The target is a Bacillales protein annotated as a group-specific protein. The site is a helical patch with neighbouring strand and loop residues, and the binder is an antibody Fv. Every binding verdict here comes from a predicted interface score, and the structures too are computed rather than measured.

Target sequence: MIQVQIDEKQVLDIARNEIKAKLEKVESEFVFWDLKTLCEKTCMSRSFVLETFFFLPDFPRHKVGTKWLIPAKEASEFLLKWLKQQPRS

Starting Fv: VH: EVQLVQSGAEVKKPGASVKVSCKASGYTFTSAAMHWVRQAPGQGLEWIGGILLFNGQAYYRRKFQGRVTMTADTSTSTVYMELSSLRSEDTAVYYCARVDLWDDDSGPYLDYWGQGTLVTVSS VL: DVQVTQSPSSLSASVGDRVTITCRSSQSLLDDDGYNSLSWYLHKPGKAPQLLIYDASKRASGVPDRFSGSGSGTDFTLTISSLQPEDFATYYCLQYYERPRTFGQGTKVEIK

Structure prediction before any mutation:
Amino acid sequence: MIQVQIDEKQVLDIARNEIKAKLEKVESEFVFWDLKTLCEKTCMSRSFVLETFFFLPDFPRHKVGTKWLIPAKEASEFLLKWLKQQPRS
Amino acid sequence: EVQLVQSGAEVKKPGASVKVSCKASGYTFTSAAMHWVRQAPGQGLEWIGGILLFNGQAYYRRKFQGRVTMTADTSTSTVYMELSSLRSEDTAVYYCARVDLWDDDSGPYLDYWGQGTLVTVSS
Amino acid sequence: DVQVTQSPSSLSASVGDRVTITCRSSQSLLDDDGYNSLSWYLHKPGKAPQLLIYDASKRASGVPDRFSGSGSGTDFTLTISSLQPEDFATYYCLQYYERPRTFGQGTKVEIK
């Protein structure tokens, strides 16, 4: 399950107007992941994530200060498309 | 035991191309990425790019974009780097180096290296 | 691009000396998970580079404990606690926080 509960410090960091507007439109569906959460939710190693799709131009990621914030819904949609393009075996 | 064995030294003329091979053993070939790094005489190490071995997707440093092509042959566990339109400043030792894609504890650092391939570009 | 700069460019030392090499990054290599994406390598002419330290402070398998790494964010240090004859080499830091991967310019450790 995606960690719905954002770390308290991250919630304060994420309380930007853009983030607030997205959360108000959709109950708790719009959450931001940090890099650790992205790895956990995708069941992928940190090395795999950083070496494969994370830095692709179309992968939804935002750097705020020194932190990565990944919009979960957009990232999930990207990854479903990306996985269809990968060799099946 | 992880081993990366590279092809032998090459001497090329300006304008030619060179294709260096890197044969991997001792691990699951497609569980890794392979990067290429070079060292020109009297210079430090310079990253060229890498290739994901499970899907063949490559990525290159901007200065090499358009002149370098990285490919892999999973049936022989071999990675290739081809550099075209060679110039004298491409004279260097070229290294392949592995990134383990299954590392949960860190990012994609280079853990094992090939022995190097000297490419000399001279008139 | 992230730039990393090593200091000093070279040094002379004797067997048994403590050696310290620094690597400074143009931006923080620390992510919010506490990982510092910096590694250290030893390189001798005619040999493959050898991984010493990854994630700023973790020693690679088979690397002697006289090698240690420290630092976080933008400032990192490689320490050789008691220099051995086989340690005379050029040392490089590498950032792998983002692409392109960038090496420091190298630090040559020479016998005095």

Numbering runs sequentially along each chain, not by an antibody scheme. In the starting model, heavy-chain His35 and Tyr59 and light-chain Arg99 and Arg101 converge on target Glu51. CDR-H3 runs along target Ser45 to Phe48, while CDR-L1 lies by target Arg46 and Lys67. Each variant is built on and compared with the working design, the best one so far.

The first variant is light-chain E98Y, replacing a CDR-L3 glutamate that rests against target Phe55. Predicted binding is essentially unchanged, so the glutamate stays. The tyrosine hydrogen-bonds to target Lys63 instead, which may be an even trade.

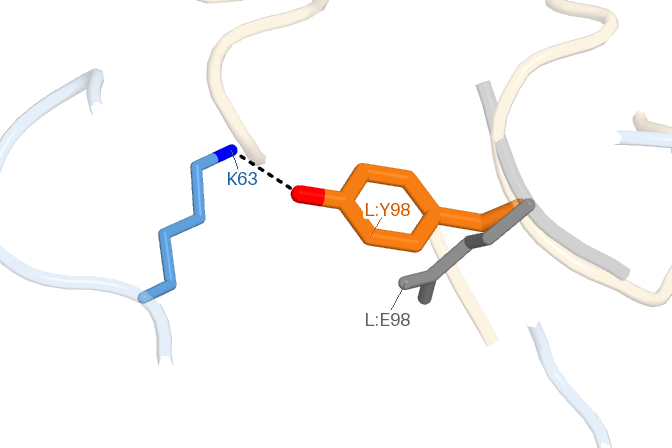
Light-chain E98Y near target Lys63, with the old binder laid onto the new pose (old side chain gray, new one orange, target residues blue). These views use one predicted model apiece and draw its polar contacts as dashes; the description keeps to bonds found in a majority of the models.

Next, heavy-chain A33L is paired with light-chain R99Y. The CDR-H1 alanine sits against target Glu51, and the CDR-L3 arginine hydrogen-bonds to that residue's backbone. The variant ranks worse and is dropped. The model cannot place it reliably, so disruption around target Glu51 is only a guess.

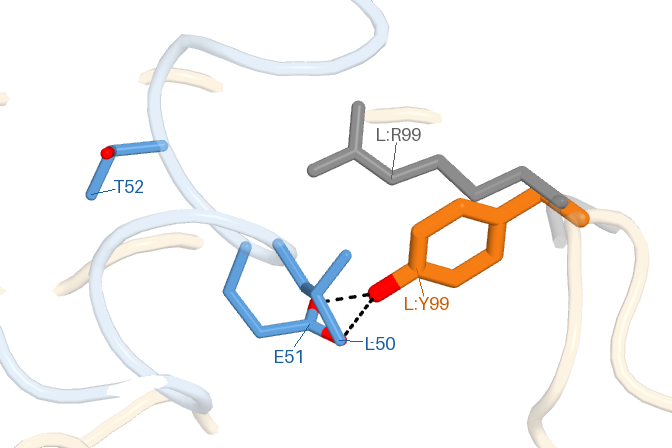
Light-chain R99Y with target Leu50, Glu51 and Thr52.

Heavy-chain A33L appears again with heavy-chain Y59W in CDR-H2. Both old residues touch target Glu51, the tyrosine also donating a hydrogen bond. The pair is predicted to weaken binding and is set aside. The leucine keeps contact with the glutamate, but the tryptophan only grazes it. The missing hydroxyl or the added bulk could be responsible.

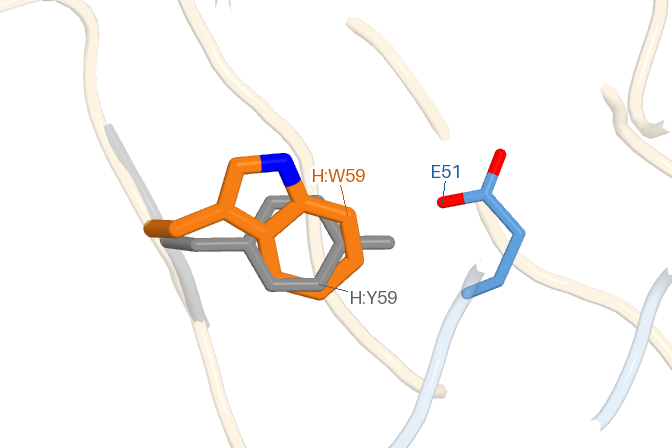
Heavy-chain Y59W beside target Glu51.

Heavy-chain N55M comes with light-chain D32S. The CDR-H2 asparagine hydrogen-bonds to target Gln86 and touches Pro87, while the CDR-L1 aspartate lies against target Lys67, near the like-charged target Asp34. The result is a large predicted loss, and neither is kept. No dependable pose emerges to show which replacement does the damage.

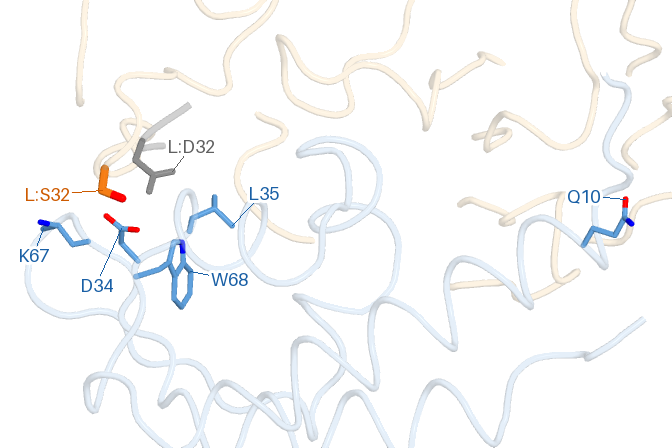
Light-chain D32S among target Gln10, Asp34, Leu35, Lys67 and Trp68.

Heavy-chain L52P and G107A replace a CDR-H2 leucine touching target Glu51 and Thr52, and a CDR-H3 glycine skimming target Arg46, Ser47 and Leu50. The variant ranks about level, leaving the working design in place. The proline retains the contact with target Thr52, and the alanine stays peripheral. CDR-H3 loses backbone hydrogen bonds while the light chain gains bonds to the target backbone, perhaps cancelling out.

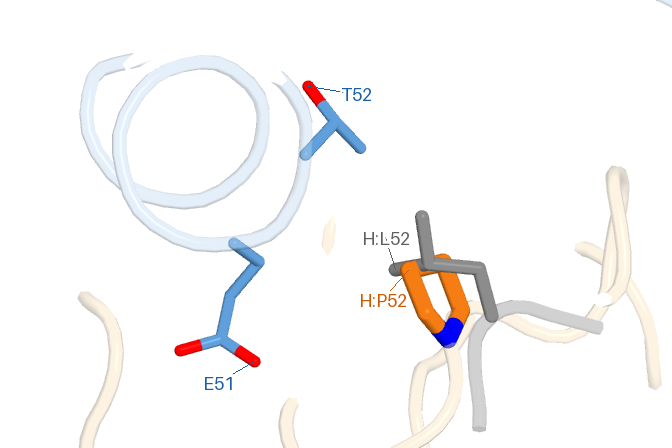
Heavy-chain L52P with target Glu51 and Thr52.

Within CDR-H3, heavy-chain D103R is combined with L110P. The aspartate makes a backbone-to-backbone hydrogen bond with target Ser47, and the leucine has no consistent target contact. This pair is predicted to strengthen binding and becomes the working design. Heavy-chain Arg103 now pairs its backbone with those of target Arg46 and Ser47. The backbones of heavy-chain Ser106 and Gly107 also engage these residues, although heavy-chain Asp100 and Leu101 give up backbone bonds. Since the proline stays off the target and the new bonds use the main chain, a better-fitting loop shape seems likely, but neither replacement can be credited alone.

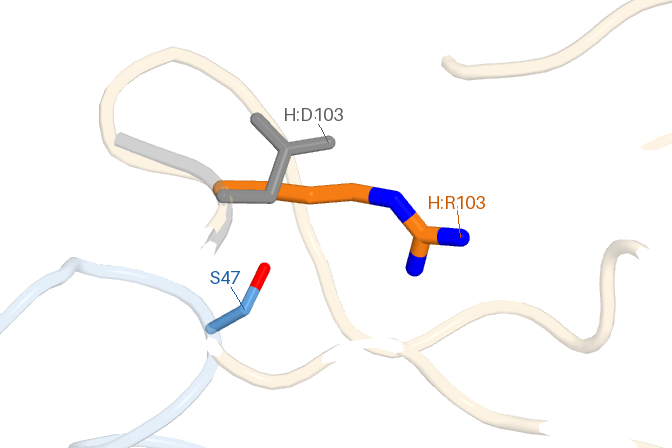
Heavy-chain D103R beside target Ser47.

Heavy-chain L52N and G107L change the leucine lying on target Glu51 and Thr52 and the glycine whose backbone now bonds to target Ser47. By the score this variant is far inferior, and it is discarded. Its placement is uncertain. Lost nonpolar packing or a crowded CDR-H3 would each fit with the earlier tolerance of proline and alanine at these positions.

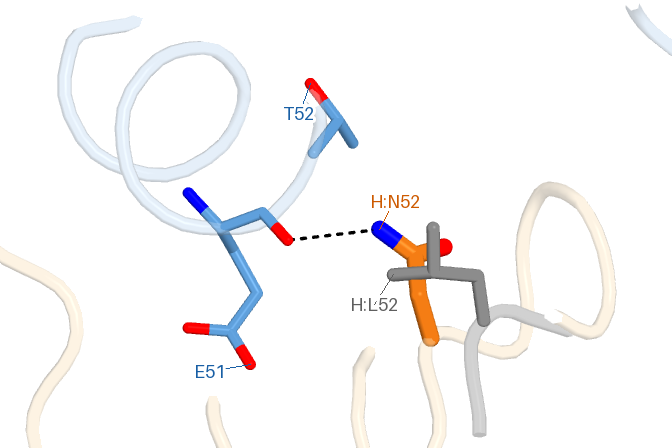
Heavy-chain L52N with target Glu51 and Thr52.

Heavy-chain L52F changes the same leucine, alongside light-chain Y35N, which replaces a CDR-L1 ring lying against target Arg46. Together they are predicted to diminish binding sharply, so the working design stands. There is no trustworthy pose to inspect. Phenylalanine may be too bulky for its spot, or the target arginine may miss its aromatic partner.

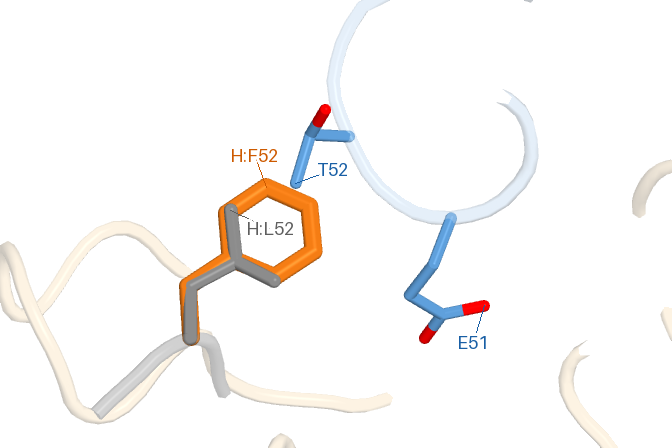
Heavy-chain L52F with target Glu51 and Thr52.

Heavy-chain Y59H is tried with light-chain D31M. The tyrosine hydrogen-bonds to target Glu51, while the CDR-L1 aspartate forms a salt bridge with target Arg46 and a hydrogen bond with target Trp68. The ranking hardly moves, and neither is adopted. Histidine scarcely reaches the glutamate, but methionine settles against target Trp68, which also gains a hydrogen bond with light-chain Tyr97. These new contacts may offset the polar ones lost.

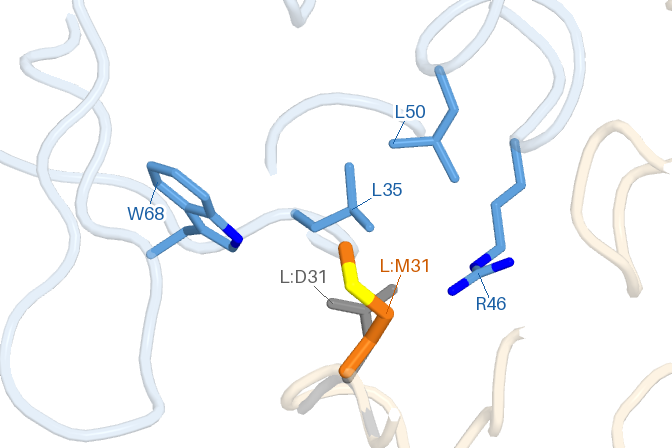
Light-chain D31M among target Leu35, Arg46, Leu50 and Trp68, with the old binder laid onto the new pose.

Light-chain D32R is a lone replacement. In the working design this aspartate sits near target Asp34, touches target Lys67 and hydrogen-bonds to the backbone of target Trp68. The variant ranks far worse and is rejected. It has no reliable pose, but the nearby target acid is evidently a poor guide to the charge wanted here. Arginine probably cannot reproduce the backbone bond and may be repelled by the lysine.

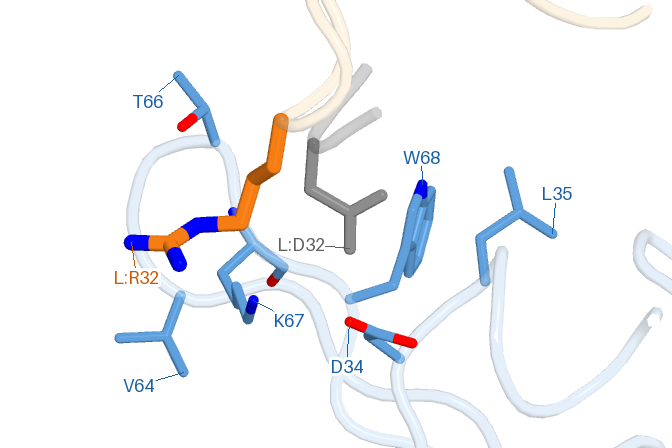
Light-chain D32R laid onto the earlier design's pose, near target Asp34, Leu35, Val64, Thr66, Lys67 and Trp68.

Heavy-chain R103D, a reversion, is paired with light-chain R101Y. The heavy-chain arginine bonds through its backbone to target Arg46 and Ser47, and the CDR-L3 arginine forms a salt bridge with target Glu51. A steep predicted loss follows, so both arginines stay. The aspartate keeps a bond to target Ser47 but loses the backbone pairing, while the tyrosine offers the glutamate only a neutral hydrogen bond. Light-chain bonds to target Lys63 and Trp68 also vanish. Losing the salt bridge plausibly adds to the cost of the reversion, though the effects are not separated.

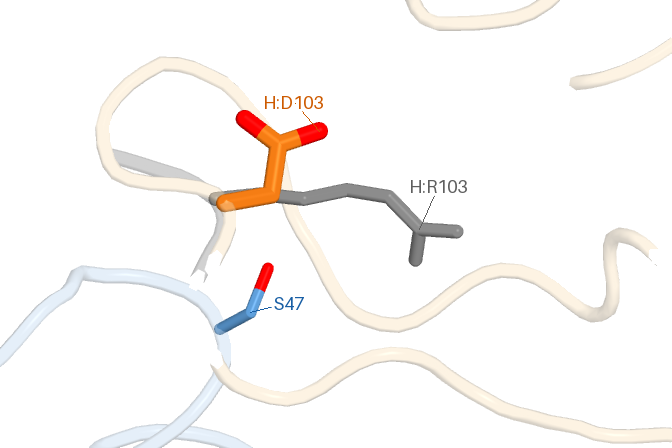
Heavy-chain R103D beside target Ser47.

Heavy-chain Y59F and light-chain D32P remove the hydroxyl that bonds to target Glu51 and the carboxylate that meets target Lys67 and the Trp68 backbone. The variant is inferior by the score and is not retained. Phenylalanine only brushes target Glu51, and proline only brushes target Thr66. The likely cost is polar contacts lost with little packing in return.

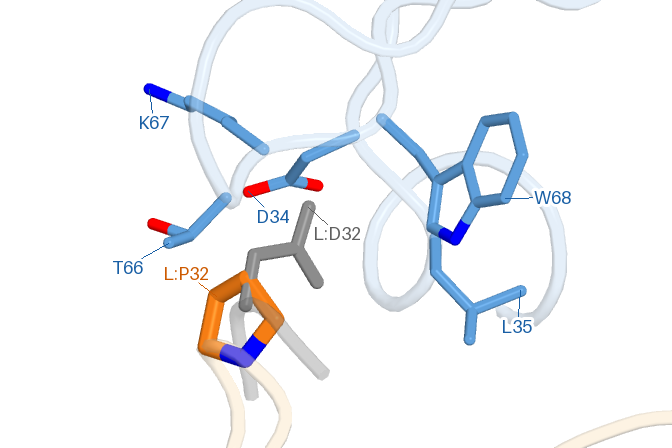
Light-chain D32P among target Asp34, Leu35, Thr66, Lys67 and Trp68.

In CDR-H3, heavy-chain W102I and S106Q replace a tryptophan that grazes target Ser45 and a serine whose backbone bonds to target Arg46. Predicted binding holds steady, and the working design is unchanged. Both new residues make only glancing contact, which suggests that these side chains contribute little directly.

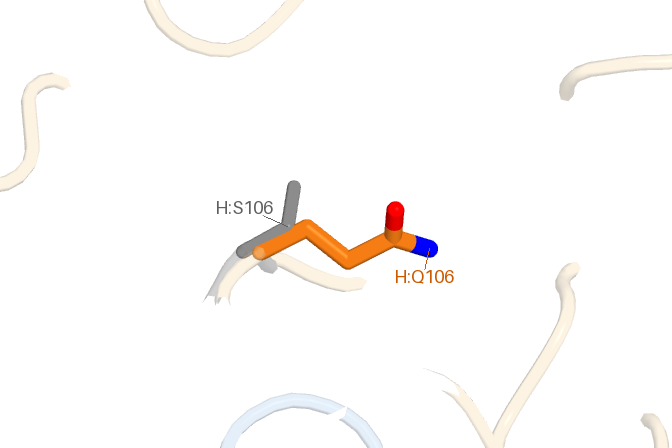
Heavy-chain S106Q with the old binder laid onto the new pose and no target residue close enough to draw.

Light-chain D31Y, on its own, replaces the aspartate that bridges to target Arg46 and hydrogen-bonds to target Trp68. It is predicted to boost binding and is carried forward. The ring lies against target Leu35, Leu50 and Trp68, and light-chain Tyr97 moves its hydrogen bond from target Lys63 to Trp68. Covering this hydrophobic patch apparently outweighs the lost polar contacts, which include the bond from light-chain Asp32 to the target backbone. The earlier methionine engaged only the tryptophan, consistent with a broad ring fitting better, though it came with another replacement.

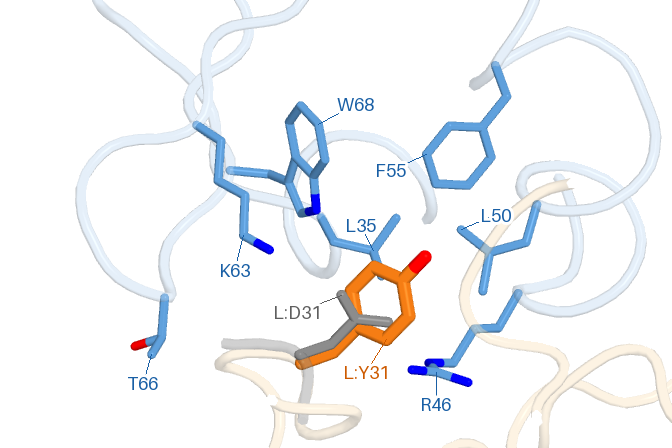
Light-chain D31Y with target residues including Leu35, Arg46, Leu50 and Trp68.

Heavy-chain W102D is combined with light-chain E98Y. The tryptophan has only marginal contact with target Ser45, and the glutamate rests on target Phe55. The variant ranks better, and both replacements enter the working design. The backbones of heavy-chain Asp100, Leu101 and Asp102 gain hydrogen bonds to target Ser47 as heavy-chain Ser106 and Gly107 release it. Light-chain Tyr98 bonds to target Lys63, while light-chain Tyr97 takes over the contact with target Phe55. Because E98Y alone was neutral in the starting design, the gain may come from W102D reshaping CDR-H3, from the tyrosine's changed surroundings, or from both.

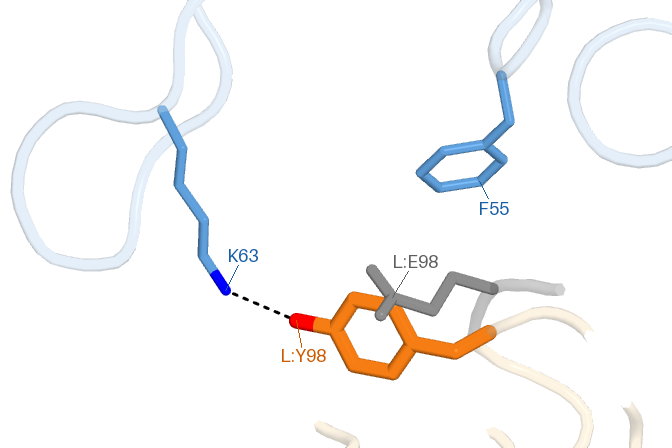
Light-chain E98Y with target Phe55 and Lys63.

Heavy-chain Y59K and P108Y replace the tyrosine bonded to target Glu51 and a CDR-H3 proline lying against target Leu50 and Glu51. They are predicted to weaken binding greatly and are left out. Despite its charge, the lysine makes no salt bridge to the glutamate and merely skims target Phe55 and Leu56. The new tyrosine keeps the proline's partners, but light-chain Tyr97 loses contact with target Phe55. The lost contacts and the removal of a loop-stiffening proline could both contribute.

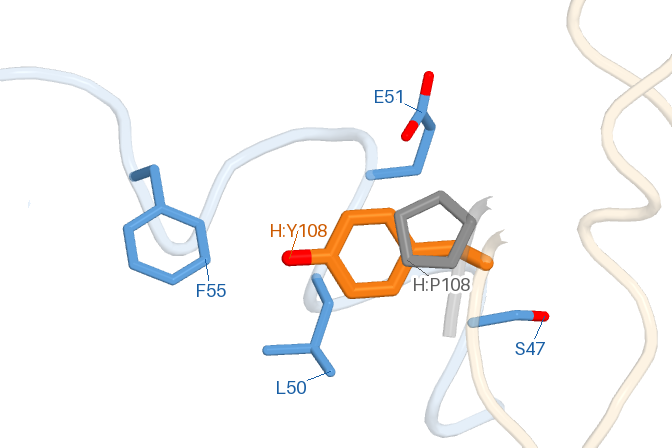
Heavy-chain P108Y with target Ser47, Leu50, Glu51 and Phe55.

The best design overall carries heavy-chain W102D, D103R and L110P with light-chain D31Y and E98Y. It ranks far better than the start, and its interface is confidently predicted.

Final Fv: VH: EVQLVQSGAEVKKPGASVKVSCKASGYTFTSAAMHWVRQAPGQGLEWIGGILLFNGQAYYRRKFQGRVTMTADTSTSTVYMELSSLRSEDTAVYYCARVDLDRDDSGPYPDYWGQGTLVTVSS VL: DVQVTQSPSSLSASVGDRVTITCRSSQSLLYDDGYNSLSWYLHKPGKAPQLLIYDASKRASGVPDRFSGSGSGTDFTLTISSLQPEDFATYYCLQYYYRPRTFGQGTKVEIK

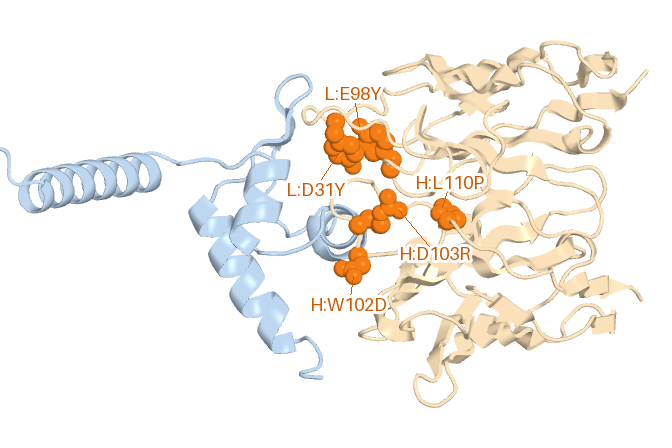
The whole final complex, with the target pale blue, the binder pale orange and side chains that differ from the start as orange spheres.

Against this target, the predictions favor surrounding target Glu51 with hydrogen-bond donors and positive charge, supplied by heavy-chain His35 and Tyr59 and light-chain Arg99 and Arg101. Along target Ser45 to Ser47, they favor a CDR-H3 that presents its backbone, as the loop with heavy-chain Asp102, Arg103 and Pro110 does. The clearest single gain is an aromatic at light-chain 31, covering target Leu35, Leu50 and Trp68. Light-chain Tyr97 and Tyr98 add contacts with target Phe55, Trp68 and Lys63. Heavy-chain Phe54, never varied, lies against target Phe48, Thr52 and Trp82.

The predictions also favor keeping aspartate at light-chain 32, which ends up in a salt bridge with target Lys67, and clearly disfavor arginine there. The other cautions rest on paired replacements and are less certain. Keep heavy-chain 52 nonpolar and modest in size, keep heavy-chain 107 small, and retain heavy-chain Asn55 and light-chain Tyr35. Avoid crowding target Glu51 or stripping away its polar partners without compensating contacts elsewhere.